Researcher: The target is 3-hydroxydecanoyl-[acyl carrier protein] dehydratase from Bacteroidota: MHTNKESIENLLPHRSPFLFVDEILSVTEDEIIGYKTFGEECSWLSGIFPEHNIIPGTILIESLAQCGGAGMRLLKDTNGLFGLASIESATFLKAATFHTPIKYVIKNIRLSDKLVKQSGIAFINDEALLEATWVCVRIS

The starting nanobody, numbered sequentially along its chain, is: EVQLVESGGGLVQPGRSLTLSCAASGFTVSTNLLGWYRQAPGKQRELVAAIGKGGIIYADSVKGRFTISRDNAKNSIYLQMNSLRPEDTALYYCAAFPTGETDKYWGQGTQVTVSS

Folding the sequences together gives this model.
């Protein structure tokens, strides 16, 4: 059971070229699962490491946080715009490449009407590539 | 003005079925994301099911028992609730996520009570 890309724009304010979630596959009180494949529409990101086909690590954190935000929007009756306030930890385990699906598995640590704390793991080919914990706060 | 009006709630015995309806005005159901939420006494409002242009999500607690659907001609969404349990007792709300807006819109709710 999942939402497709068209429904993501109902959940997030972000738009091309800065929308980095393709699908939300599952949402429960404890867990959000989504996907992103960085394709040609994101080719401008290749500028971080020309000719190496690598996605910037900070963009992966943003993508992971966007996925958490979309799931949170479905789970809770919070309104308003949330912005990333802190990254409490981030560990990059492997490089992510274009054209390969990245799976996000996100846990909700604390959800309130003013503050969202989540942690998550990004997977490529079933191997962990990023682990992070972050906080978003309502800014409007 | 966006308005959502729920109906179809009531008192039913465990194991029975109910269908909830949410009529929308001020926006188009077929092109937007809408959902059903519920709030039991003393609990937070929780997602039950959501339906968008290309997909449906269900909460784990209702998978296989509840079905969300849409009728574009009536600009409405529905929740078919089968095999009802006492734990499904709650005030059920319709919500809308219009494109380009950061706020959800809520209906007033319809009460579902499952008891013998």

Modeller: All structures and binding outcomes here are computer predictions, not measurements.

Researcher: What does T102Q/D103N, in the binder's CDR3, do?

Modeller: Predicted affinity falls. In the starting design, the backbone of T102 hydrogen-bonds to target R73, while D103 rests against target N79 and bonds to the G80 backbone. The variant cannot be placed reliably, so its contacts are unknown, and neither mutation can be blamed alone.

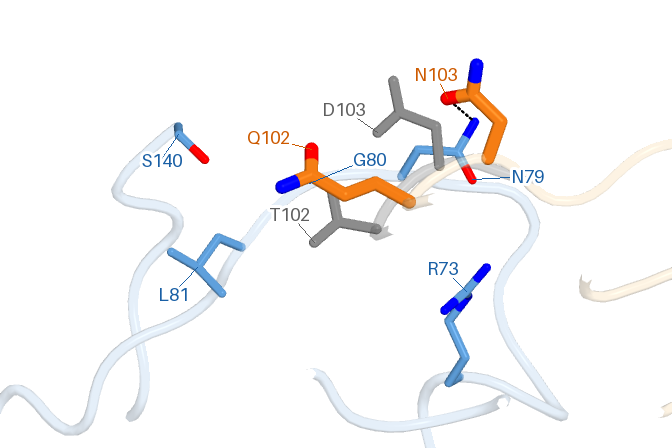
T102Q/D103N near target R73, N79 and G80, with old side chains gray, new ones orange and target residues blue. Here and below, any dashes link polar atoms that lie close in one sampled model; only those that persist from model to model count as bonds in the text.

Researcher: And G55L, in CDR2?

Modeller: It ranks far better and becomes the best design so far. Glycine only grazes target H2 and T3, whereas leucine packs against N4, S7 and I24. The gain probably comes from covering that patch with a nonpolar side chain where there was none.

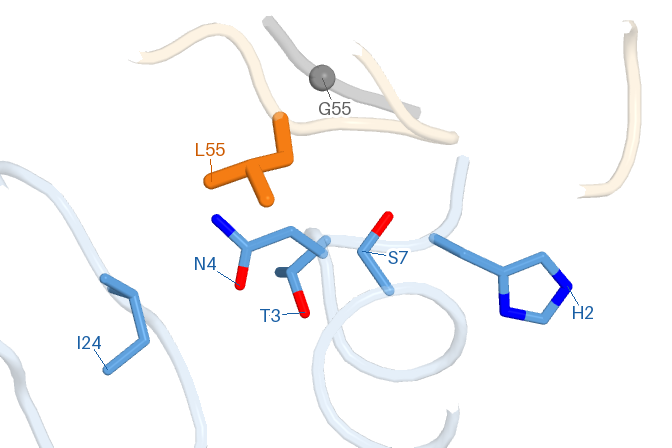
G55L with target H2, T3, N4, S7 and I24.

Researcher: How does F97S in CDR3 compare with that design?

Modeller: It is predicted to weaken binding greatly. F97 lies against target N10, L11, R73 and L74, and its backbone hydrogen-bonds to N10. With serine there is no dependable binding geometry, plausibly because a small polar group cannot replace the ring against two leucines. F97 stays.

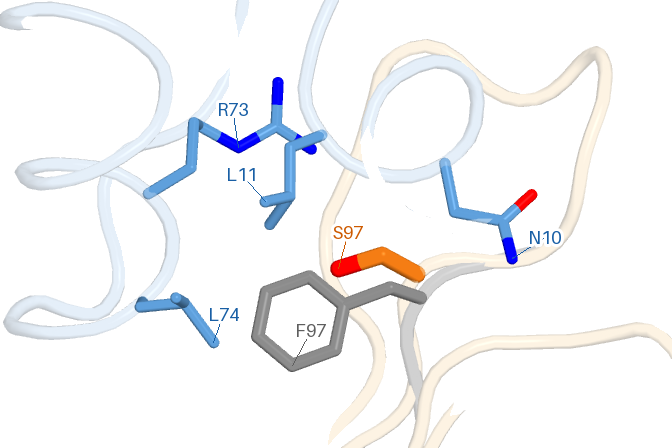
F97S with target N10, L11, R73 and L74.

Researcher: What about P98L/D103K, in the same loop?

Modeller: Predicted affinity rises, and both mutations are carried forward. Position 98 hardly meets target N10 either way. K103 gives up the aspartate's bond to target G80 and only brushes R73 and N79. Elsewhere, binder N32 gains a hydrogen bond to target N10 and binder L33 reaches target S7, while binder Q44 loses its bond to target K76. The benefit may be indirect, and neither mutation can be credited alone.

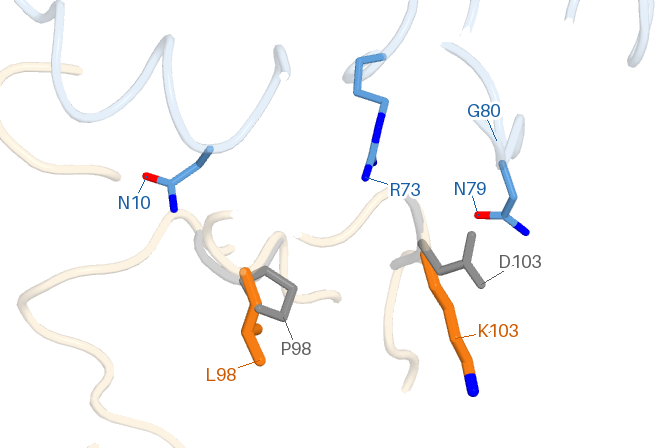
P98L/D103K with target N10, R73, N79 and G80.

Researcher: Back in CDR2, what happens with L55Q?

Modeller: The design ranks far worse. Leucine now sits against target N4 and S7, while glutamine contacts H2 and N4. Binder L33 also loses target S7, and binder I57 loses target V27. A polar amide seems a poor substitute for a hydrocarbon of similar size here.

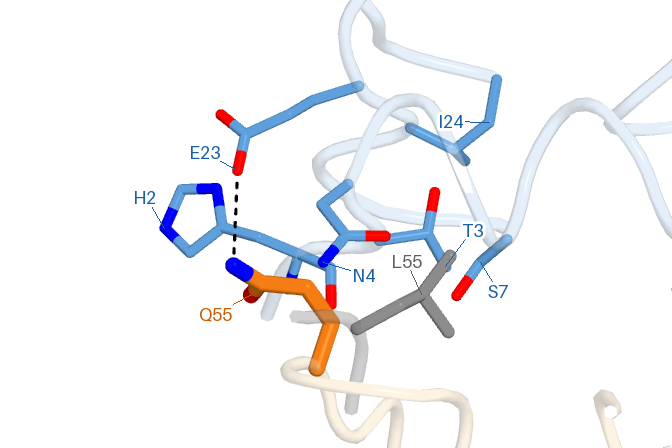
L55Q with target H2, N4, S7 and I24.

Researcher: And the neighbouring pair G54S/L55H?

Modeller: Predicted affinity falls sharply. Serine, like glycine, scarcely reaches target T3 and N4. Histidine hydrogen-bonds to N4 but leaves S7. Binder K53 and E101 lose their backbone bonds to target S7 and R73 respectively. The new bond apparently does not repay these losses, though either mutation could be responsible.

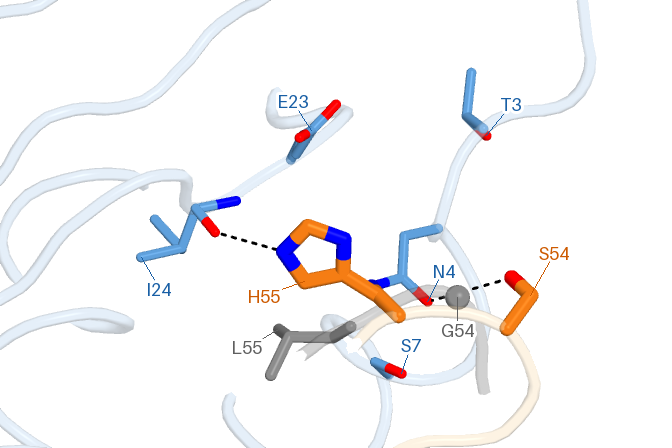
G54S/L55H with target T3, N4 and S7.

Researcher: How does F97H/K104E in CDR3 fare?

Modeller: It is predicted to impair binding severely. K104 hydrogen-bonds to the backbone of target R73 and K76, despite lying near R73's positive charge. Glutamate would remove that repulsion but cannot donate those bonds, and histidine is more polar than the F97 ring. These are only possible causes, since the mutations come together and the variant's placement is uncertain.

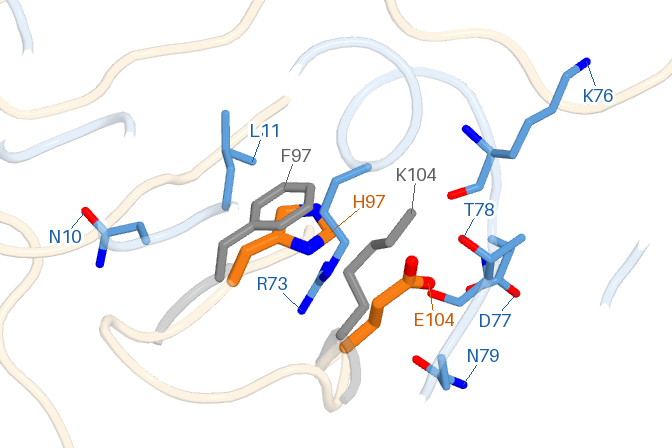
F97H/K104E laid onto the earlier design's pose, with target N10, L11, R73, K76 and N79.

Researcher: What does A50Y/L55Q do in CDR2?

Modeller: It ranks far worse than the best design so far. Tyrosine packs against target L74, which alanine only skims. Glutamine exchanges leucine's packing for a hydrogen bond to the target I24 backbone, and binder I57 again loses target V27. L55Q is costly alone, so this step shows only that tyrosine does not rescue it.

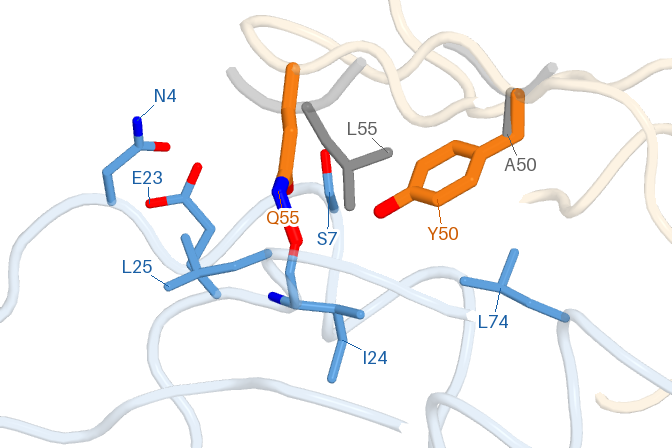
A50Y/L55Q with target N4, S7, I24 and L74.

Researcher: And L33Y/G100Q, spanning CDR1 and CDR3?

Modeller: There is a large fall in predicted affinity. L33 touches target S7, N10 and L11, but tyrosine keeps only L11. Position 100 remains peripheral, near target R15. Binder K53 and L55 both lose contact with target S7, suggesting that the larger ring displaces CDR2, although L33Y is not tested alone.

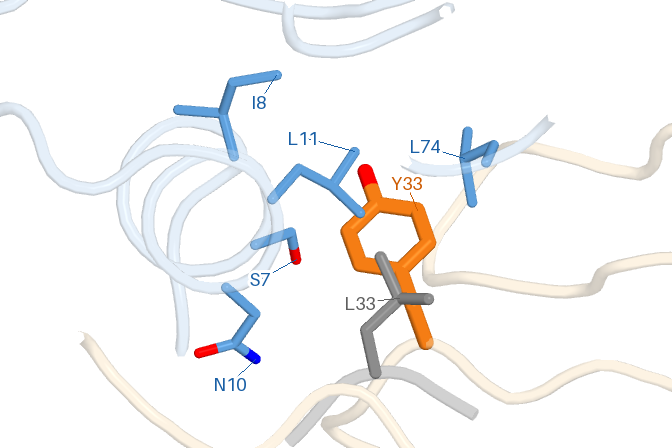
L33Y with target S7, N10 and L11.

Researcher: What if CDR2 gains a side chain through G52N?

Modeller: That is predicted to weaken binding substantially. Asparagine packs against and hydrogen-bonds to target S7, which glycine hardly touches. However, binder L33 loses its S7 contact, and binder K53 loses its bond to S7 and its packing against target E6. The added side chain probably crowds out better interactions.

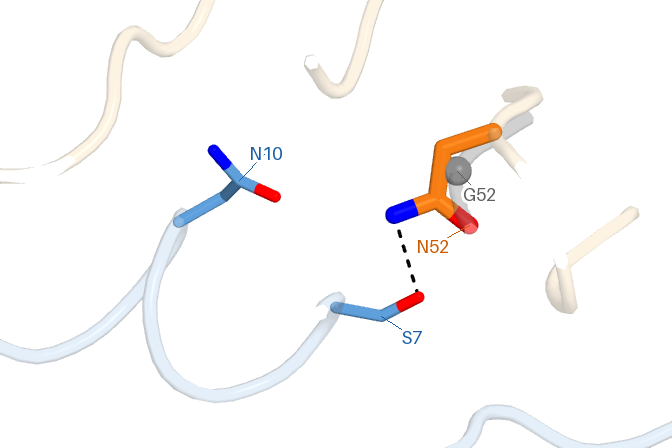
G52N with target S7 and N10.

Researcher: One position along, how does K53P rank?

Modeller: About the same, so K53 stays. Proline loses the salt bridge to target E6 but still packs there, adds target H2 and keeps the backbone bond to S7. That salt bridge appears dispensable, or else the new packing offsets its loss.

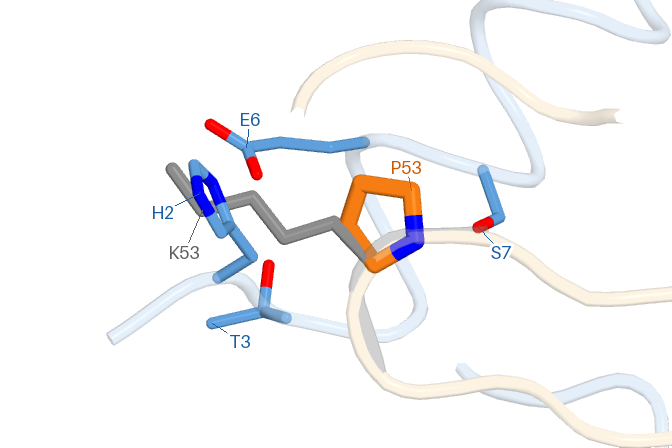
K53P with target H2, E6 and S7.

Researcher: And proline at the adjacent position, G54P?

Modeller: This ranks worse. Proline settles against target N4, where glycine makes little contact, but binder K53 loses both its packing and its salt bridge with target E6. Proline's restricted backbone may bend the loop unfavorably here.

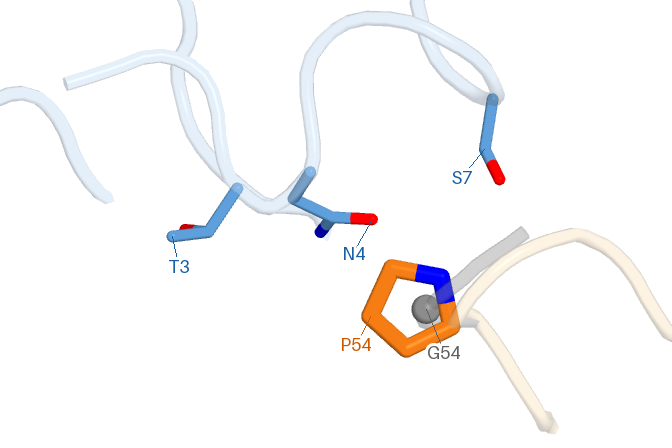
G54P with target T3, N4 and S7.

Researcher: What comes of T99K in CDR3?

Modeller: It is predicted to strengthen binding and joins the best design so far. Threonine hydrogen-bonds to target N10. Lysine instead lies along target E6, E9 and N10 and forms a salt bridge with E6. A long, positive side chain seems well matched to this acidic helix face.

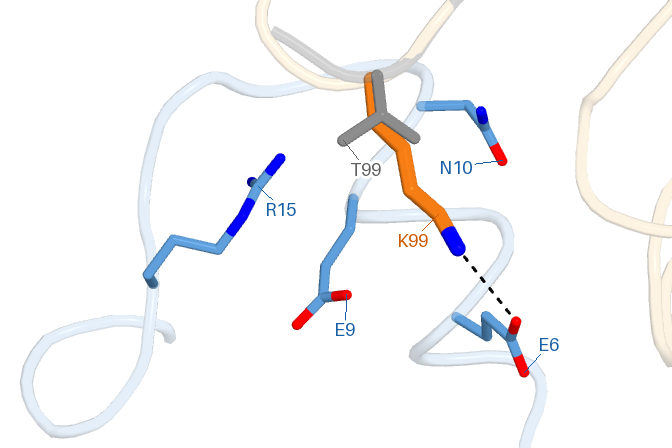
T99K with target E6, E9, N10 and R15.

Researcher: How about L55F/T102S, across CDR2 and CDR3?

Modeller: Predicted affinity falls. Phenylalanine keeps target S7 but leaves N4 for L11 and L74. Serine still rests against target G80, but threonine's backbone bond to G80 gives way to one with R73. Either change could account for the decline, and the added hydrophobic contacts do not prevent it.

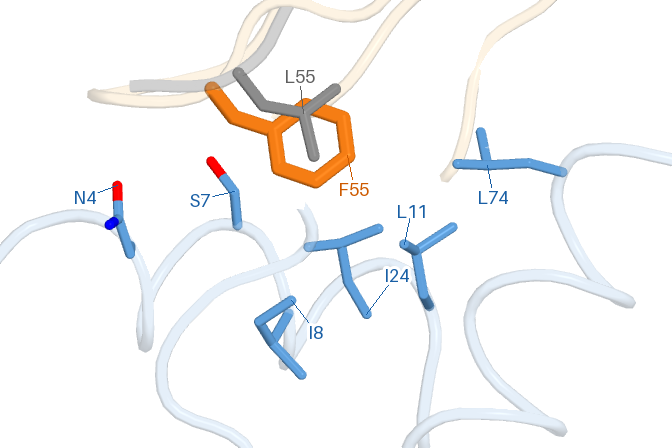
L55F with target N4, S7, L11 and L74.

Researcher: And F97I/K99R in CDR3?

Modeller: The ranking is essentially unchanged, so neither is kept. Isoleucine retains the backbone bond to target N10 and the packing against N10 and L11, but not R73 or L74. Arginine moves the salt bridge from target E6 to E9, close to the like charge of target R15. Preserving one hydrophobic and one positive side chain may suffice, though opposing effects could also cancel.

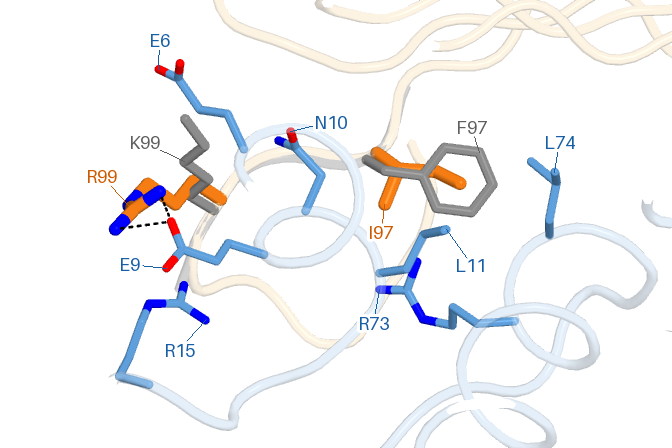
F97I/K99R with target E6, E9, N10, L11, R15, R73 and L74.

Researcher: Which design ranks best overall?

Modeller: The one carrying G55L/P98L/T99K/D103K, which ranks far better than the start and has a confidently predicted interface: EVQLVESGGGLVQPGRSLTLSCAASGFTVSTNLLGWYRQAPGKQRELVAAIGKGLIIYADSVKGRFTISRDNAKNSIYLQMNSLRPEDTALYYCAAFLKGETKKYWGQGTQVTVSS

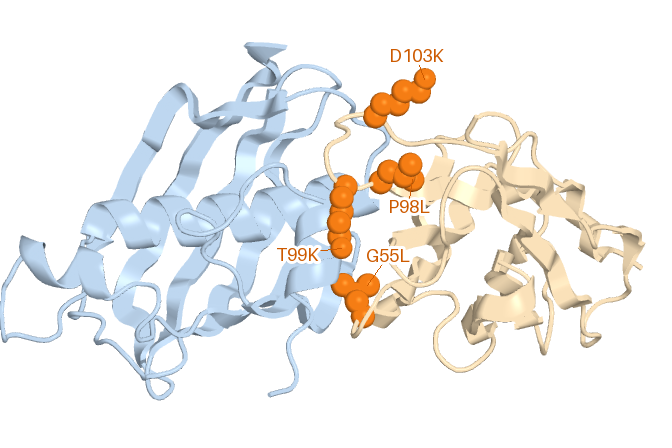
The whole final complex, with the target pale blue, the binder pale orange and side chains that differ from the start as orange spheres.

Researcher: What does this target want from a binder?

Modeller: The predictions favor nonpolar packing around the target helix bearing S7, N10 and L11, supplied by binder L33, L55 and F97. Leucine ranks best of the residues tried at 55. Position 97 appears to need a sizeable hydrophobic group, with isoleucine tolerated alongside K99R. At 99, a long positive side chain is favored beside target E6 and E9.

Along target R73 to G80, the modelled interface relies largely on hydrogen bonds, from binder Y37, E101, T102, K104 and W106, although no step isolates their contributions.

The predictions disfavor glycine or glutamine at 55, serine at 97, asparagine at 52 and proline at 54. They favor keeping both glycines at 52 and 54, and avoiding new contacts that cost neighbouring binder residues their hold on target E6 and S7.